Scientist: The target is the copper resistance protein NlpE N-terminal domain-containing protein from Pontibacter: MMMKNILPFFLLAALHLSSGEAQASDSNKIVPTERTSVLTTQKAAGGTYVGTIPCADCKGIKMELTLADNKAGKGKTYVLKQTYLGKPAGKNALQSTGKWFAATGNSQNPKAVIYQLIPDKAYEPLYFERLNDKTIEMLDQDQNKIAAKGNYKLQKQP

The starting minibinder is: MSAMFREYQREMFRLYRAGDLDGIRAAAAAYLDHVRRTFPEDDPTHRTLARNVDEFIDVVFGA

Co-folded model of the target and the binder:
Amino acid sequence: MMMKNILPFFLLAALHLSSGEAQASDSNKIVPTERTSVLTTQKAAGGTYVGTIPCADCKGIKMELTLADNKAGKGKTYVLKQTYLGKPAGKNALQSTGKWFAATGNSQNPKAVIYQLIPDKAYEPLYFERLNDKTIEMLDQDQNKIAAKGNYKLQKQP
Amino acid sequence: MSAMFREYQREMFRLYRAGDLDGIRAAAAAYLDHVRRTFPEDDPTHRTLARNVDEFIDVVFGA
């Protein structure tokens, strides 16, 4: 399930027998003003964000997240490089790719702007809250602020 | 609001990992139907939840 914000409820989840209604419901596209705000936020998202987050079995994970805007020709895509500090070189880095979008809201803040990273492969999704023009913060799998000690912020590079 | 949306997103990701694109469409339709029954169309919560679903669908299906 996804973020945040409501009691567990996908009580309707067994509806794989019901198809086509989502496609018939395209008329749900609505408010230009809200769409404009989302587009502005998504355009401001582009760039490379770097920070080191805590690691239980290493010295830290250096995260380098590049969010591409619509000018990348394939919509909103990302590249994430994770370097496990203190592990042997040559076997200490992972690179993953996927798509991203901005969602609004989590349990802690219904107005939070959250970048959701949907990986191309069988990796887990990742979630980052936009704190300001230069800073995003990694969230837990419930899309809430990570309670454990340490840094979870990434800074946008020049 | 957030728990209902969170459960929806977990199911969407499970279906995405399984490659079940028809399941994604069905789950999104069911969730949007629940949102329509729960919140009036002019309610900001309705609009926010519907937009979040639309953005996810656009990413998955390239719309």
């Amino acid at each position: 399930m996804m973020m945040k914000n409501i009691l567990p409820f996908f009580l309707l989840a067994a509806l794989h027998l019901s198809s086509g209604e989502a496609q018939a419901s395209d008329s749900n596209k609505i408010v230009p003003t809200e769409r404009t705000s989302v587009l502005t936020t998504q355009k401001a998202a582009g760039g490379t964000y770097v920070g080191t987050i805590p690691c239980a079995d290493c010295k830290g994970i250096k995260m380098e997240l590049t969010l591409a805007d619509n000018k990348a020709g394939k919509g909103k895509t990302y590249v994430l490089k994770q370097t496990y500090l203190g592990k042997p070189a040559g076997k200490n880095a992972l690179q993953s790719t996927g798509k991203w979008f901005a969602a609004t809201g989590n349990s802690q803040n219904p107005k939070a702007v959250i970048y959701q990273l949907i990986p191309d492969k069988a990796y887990e999704p990742l979630y980052f809250e936009r704190l300001n023009d230069k800073t995003i913060e990694m969230l837990d799998q419930d899309q809430n602020k990570i309670a454990a000690k340490g840094n979870y912020k990434l800074q946008k590079q020049p | 609001m957030s728990a209902m949306f969170r459960e929806y997103q977990r199911e969407m990701f499970r279906l995405y990992r399984a490659g079940d694109l028809d399941g994604i469409r069905a789950a999104a339709a069911a969730y949007l139907d629940h949102v329509r029954r729960t919140f009036p169309e002019d309610d900001p919560t309705h609009r926010t939840l519907a937009r979040n679903v639309d953005e996810f669908i656009d990413v998955v299906f390239g719309a």

Colleague: All structures and effects here come from computational predictions, and none is measured.

Scientist: What happens with F13H in helix 1 and T38K in helix 2?

Colleague: Computed binding stays about level, so neither is kept. The binder's F13 lies against target P119, E124 and P125, whereas histidine touches I118 and P125. As the binder shifts, its Y16 gains a hydrogen bond to target D120 and its R17 loses a salt bridge to target E124, which may cancel out. Position 38 has no lasting contact either way.

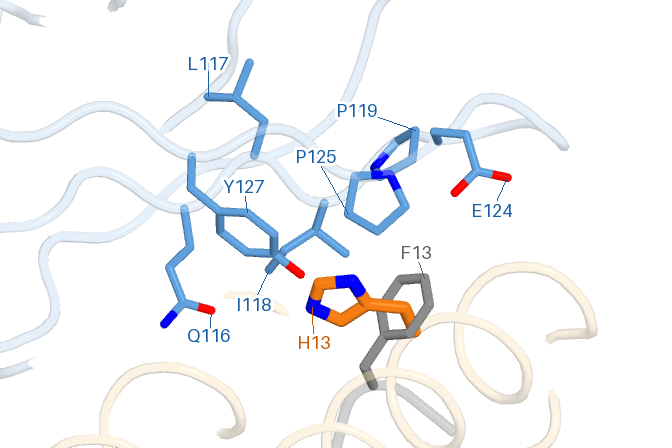
F13H near target I118, P119, E124 and P125, with the old side chain gray, the new one orange and target residues blue. Here and below, any dashes link polar atoms that lie close in one sampled model; only those that persist from model to model count as bonds in the text.

Scientist: And E7A, in helix 1?

Colleague: It is predicted to be tolerated, without a gain, so the parent stands. Alanine gives up the glutamate's contact with target F9, suggesting that contact matters little.

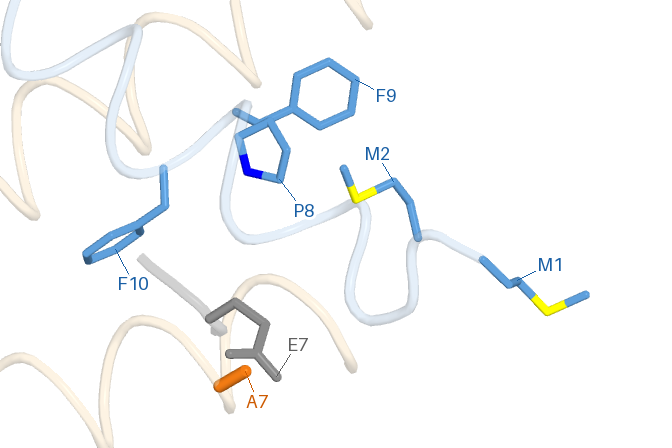
E7A with target P8, F9 and F10.

Scientist: How about R6L with R10K, on the same helix?

Colleague: That is a predicted gain, and both are carried forward. Both arginines form salt bridges with target D142. Lysine preserves the bridge from position 10, while leucine packs against target D142 and Q143. Perhaps the aspartate needs just one positive partner, though the mutations' effects cannot be separated.

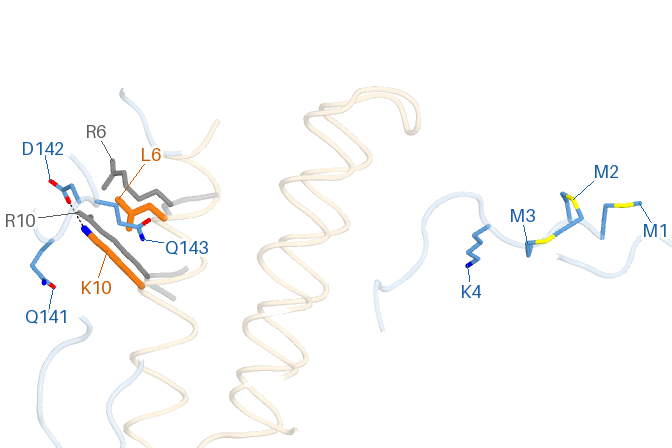
R6L and R10K with target Q141, D142 and Q143.

Scientist: What do the loop mutations S2E and E41I do?

Colleague: They leave computed binding essentially unchanged and are dropped. Serine hydrogen-bonds to the backbone of target N106, while glutamate rests against S107 instead, apparently an even trade. Neither residue at binder position 41 engages the target steadily.

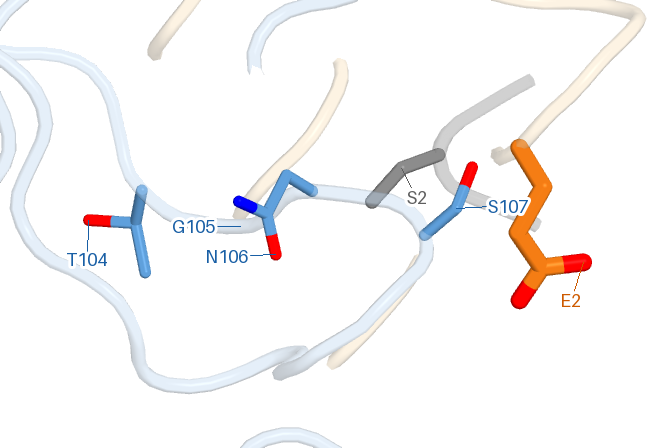
S2E beside target N106 and S107.

Scientist: And Q9N in helix 1 with I57L in helix 3?

Colleague: Computed binding goes up, and this becomes the parent. The binder's Q9 hydrogen-bonds to target Q116 and Q143, and the shorter asparagine retains only Q116. Position 57 makes no steady target contact before or after, so the contacts don't explain the gain.

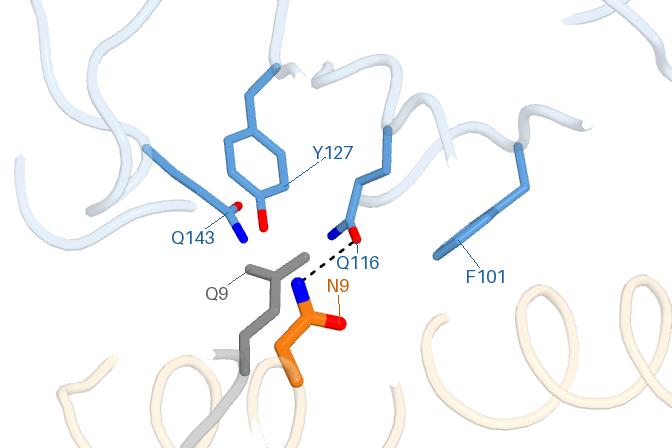
Q9N with target Q116, Y127 and Q143.

Scientist: What about R36A in helix 2 with V59F in helix 3?

Colleague: The pair is predicted to bind worse and is discarded. Phenylalanine touches the same target residues as valine, K99, F101 and I118, but binder E55 loses target F101 and binder F56 loses I118. The larger ring may push its neighbours off this strand surface. R36A has no lasting target contact, but could contribute indirectly.

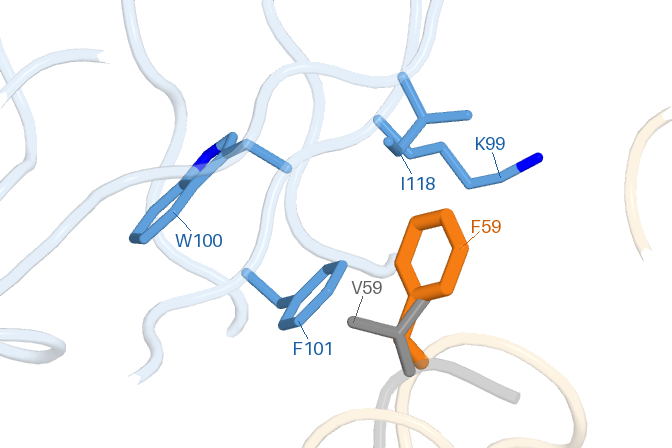
V59F with target K99, F101 and I118.

Scientist: Suppose helix 1 takes F5L, L6F and R17L together?

Colleague: That brings a large predicted loss, so the parent stays. In the parent, L6 packs against target D142, F5 grazes target A103 and Q116, and R17 brushes target K121 to Y123. The variant has no reliable placement, so I cannot describe new contacts or single out a cause.

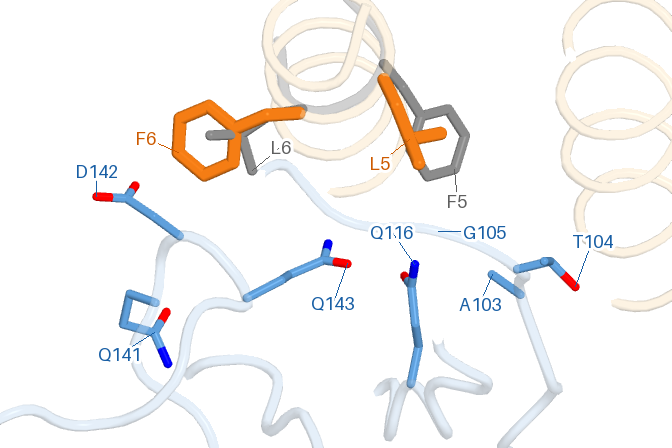
L6F and F5L laid onto the parent's pose, near target A103, Q116, D142 and Q143.

Scientist: What does F13H do alone, on the present parent?

Colleague: It is predicted to be advantageous and is kept. Histidine preserves phenylalanine's packing on target I118 and P125, reaches Y127 and hydrogen-bonds to Q116. A ring with polar nitrogens seems to suit this partly polar patch. That bond is absent in the first step, where both the background and the accompanying mutation differ.

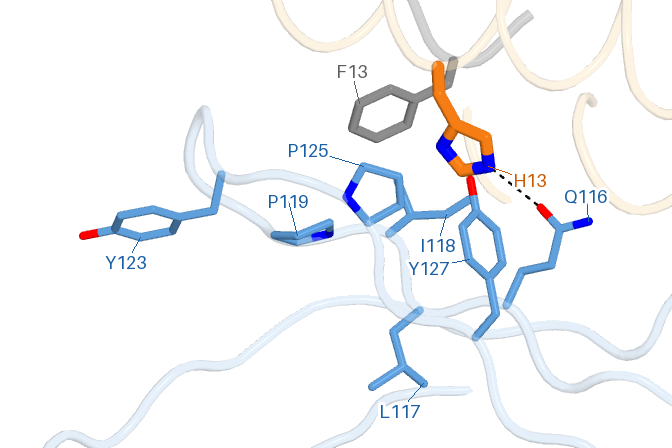
F13H with target Q116, I118, P125 and Y127.

Scientist: And L6I in helix 1 with V59Y in helix 3?

Colleague: Computed binding goes down sharply, and neither is adopted. The parent's L6 touches target Q143 and its V59 meets target K99, F101 and I118, but the variant finds no convincing position. Another large ring at 59 suggests crowding, although L6I could also be responsible.

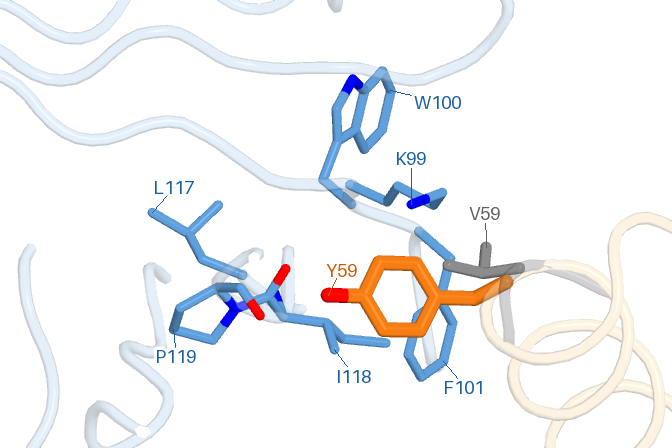
V59Y laid onto the parent's pose, with target K99, F101 and I118.

Scientist: How does N52S fare, in helix 3?

Colleague: It is predicted to be severely damaging and is rejected. Asparagine packs against target A103 and hydrogen-bonds to the T104 backbone. With serine, the binder cannot be placed with confidence. Serine is probably too short to make the same bond, and since this is a lone mutation, N52 looks like an anchor.

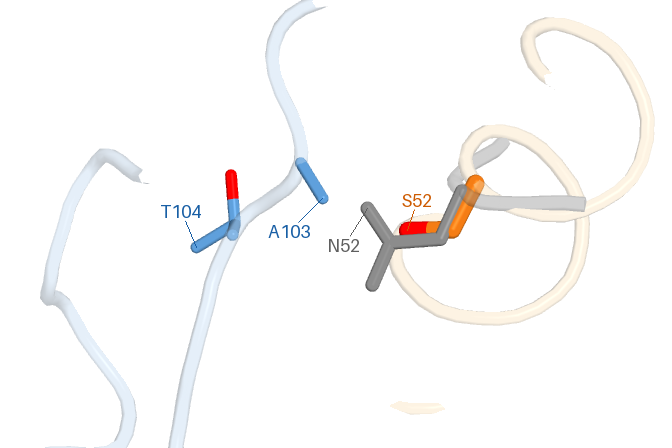
N52S laid onto the parent's pose, beside target A103 and T104.

Scientist: What about S2N in the opening loop with H13L in helix 1?

Colleague: The result is a predicted loss, so the parent remains. Asparagine extends serine's backbone hydrogen bonding from target N106 to G105 as well. Leucine still touches target I118 and P125, but loses histidine's bond to Q116 and its contact with Y127. That fits a preference for a polar ring, though H13L isn't isolated here.

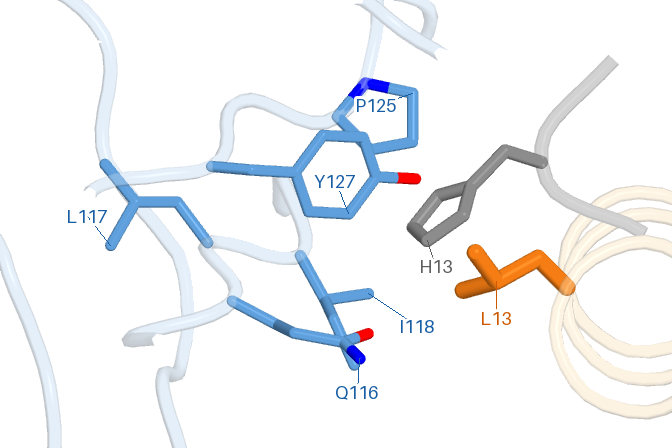
H13L with target Q116, I118, P125 and Y127.

Scientist: And K10E in helix 1 with E55M in helix 3?

Colleague: This variant is predicted to bind far worse and is set aside. The salt bridge from binder K10 to target D142 disappears, and the binder docks differently. Methionine keeps glutamate's contact with target F101 and adds V38. Repulsion between the new E10 and D142 is a plausible cause, but E55M may share the blame.

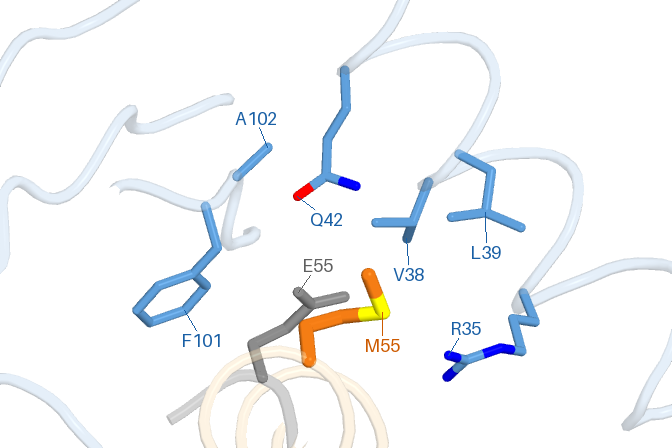
E55M with target V38 and F101, the old binder laid onto the new pose.

Scientist: What if E55M comes with its neighbour F56N instead?

Colleague: Computed binding falls steeply, and both are dropped. Each position still touches target F101, but asparagine lacks phenylalanine's contact with I118, and binder H13 loses its bond to target Q116. A small polar side chain probably covers this hydrophobic patch poorly. E55M appears in both of these steps, so it remains suspect too.

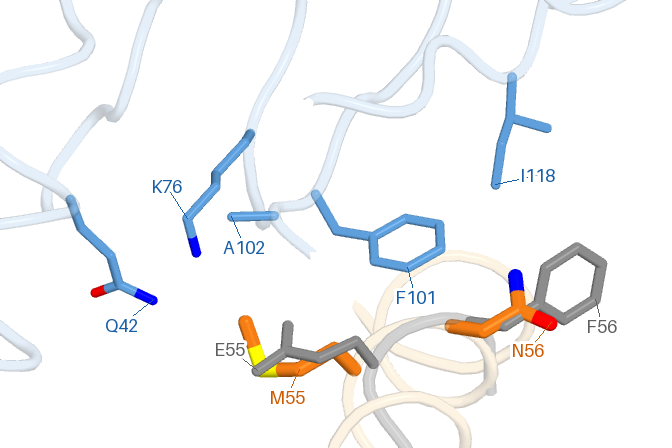
E55M and F56N with target F101 and I118, the old binder laid onto the new pose.

Scientist: And M1W at the N-terminus with F56Y in helix 3?

Colleague: They give a large predicted loss and aren't kept. Tryptophan loses methionine's contact with target P110, while tyrosine packs against target F101 and I118 just as phenylalanine does. Its hydroxyl may be costly to bury there, but the contacts don't explain a drop this size.

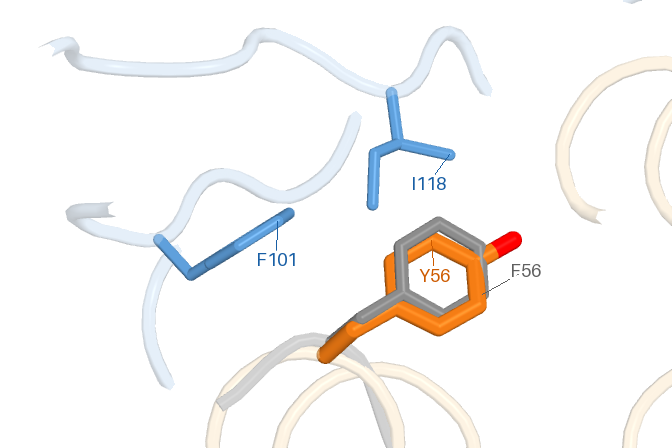
F56Y with target F101 and I118, the old binder laid onto the new pose.

Scientist: How about L6I and Y8H in helix 1, plus D58R in helix 3?

Colleague: Together they are predicted to bind better and form the new parent. Isoleucine touches target D142 as well as leucine's partner Q143, and binder N9 swaps a hydrogen bond with target Q143 for one with Y127. Positions 8 and 58 have no steady target contacts, so the credit is unresolved. Since I6 is acceptable here, V59Y becomes the likelier cause of that earlier predicted loss.

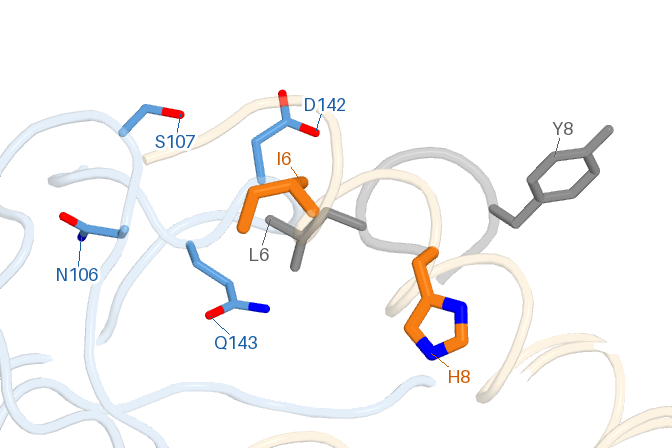
L6I and Y8H with target S107, D142 and Q143.

Scientist: What does R36Y do in helix 2?

Colleague: Computed binding goes down, so arginine stays, even though it has no lasting target contact. Tyrosine meets target L12, and binder L32 and L57 pick up target F9. These contacts with the target's hydrophobic N-terminal stretch don't explain the loss, but they show that added contacts need not help.

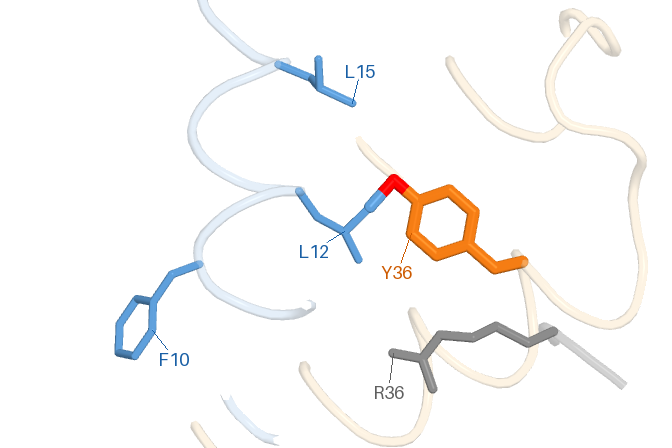
R36Y with target F10, L12 and L15.

Scientist: And V59A, in helix 3?

Colleague: It is a predicted gain and is retained. Alanine keeps valine's contact with target F101 but gives up K99 and I118. The binder shifts, and its E55 forms a salt bridge with target R35, although binder R58 also approaches that like charge. A smaller side chain may let the helix settle, consistent with the predicted losses in steps carrying phenylalanine or tyrosine here.

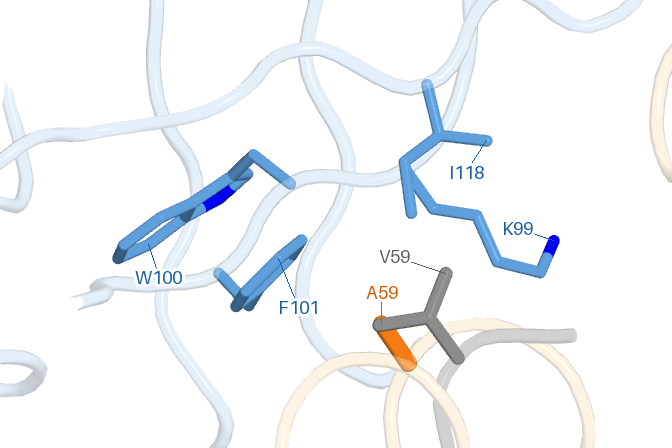
V59A with target K99, F101 and I118.

Scientist: Which design is best overall?

Colleague: The one carrying R6I, Y8H, Q9N, R10K, F13H, I57L, D58R and V59A, which has a confidently modelled interface and is predicted to bind far better than the start: MSAMFIEHNKEMHRLYRAGDLDGIRAAAAAYLDHVRRTFPEDDPTHRTLARNVDEFLRAVFGA

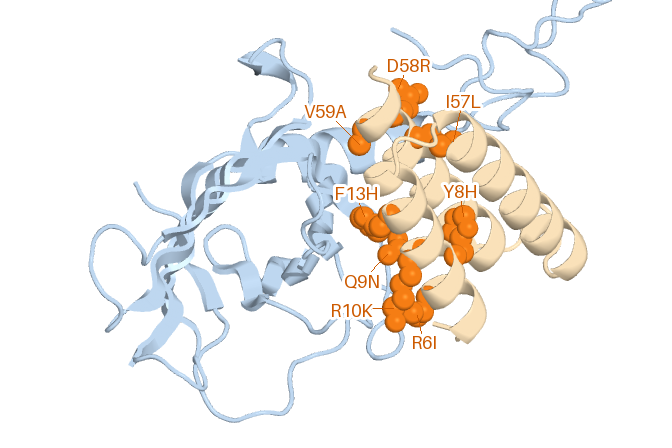
The final complex, with the target pale blue, the binder pale orange and side chains that differ from the start as orange spheres.

Scientist: So what does this target want from a binder?

Colleague: On binder helix 3, the predictions favor N52 bonding to the target's T104 backbone, a nonpolar ring at 56 over target F101 and I118, and a small residue at 59. Glutamate at 55 pairs with target R35 and hydrogen-bonds to Q42.

On helix 1, they favor an aliphatic residue at 6 and a positive charge at 10, both facing target D142. Asparagine at 9 bonds to target Q116 and Y127, while histidine at 13 combines a bond to Q116 with packing on I118 and P125.

The clearest things to avoid are serine at 52 and tyrosine at 36. With less certainty, because these come paired with other mutations, the predictions also disfavor large rings at 59, a negative charge at 10, leucine at 13, methionine at 55 and polar groups at 56.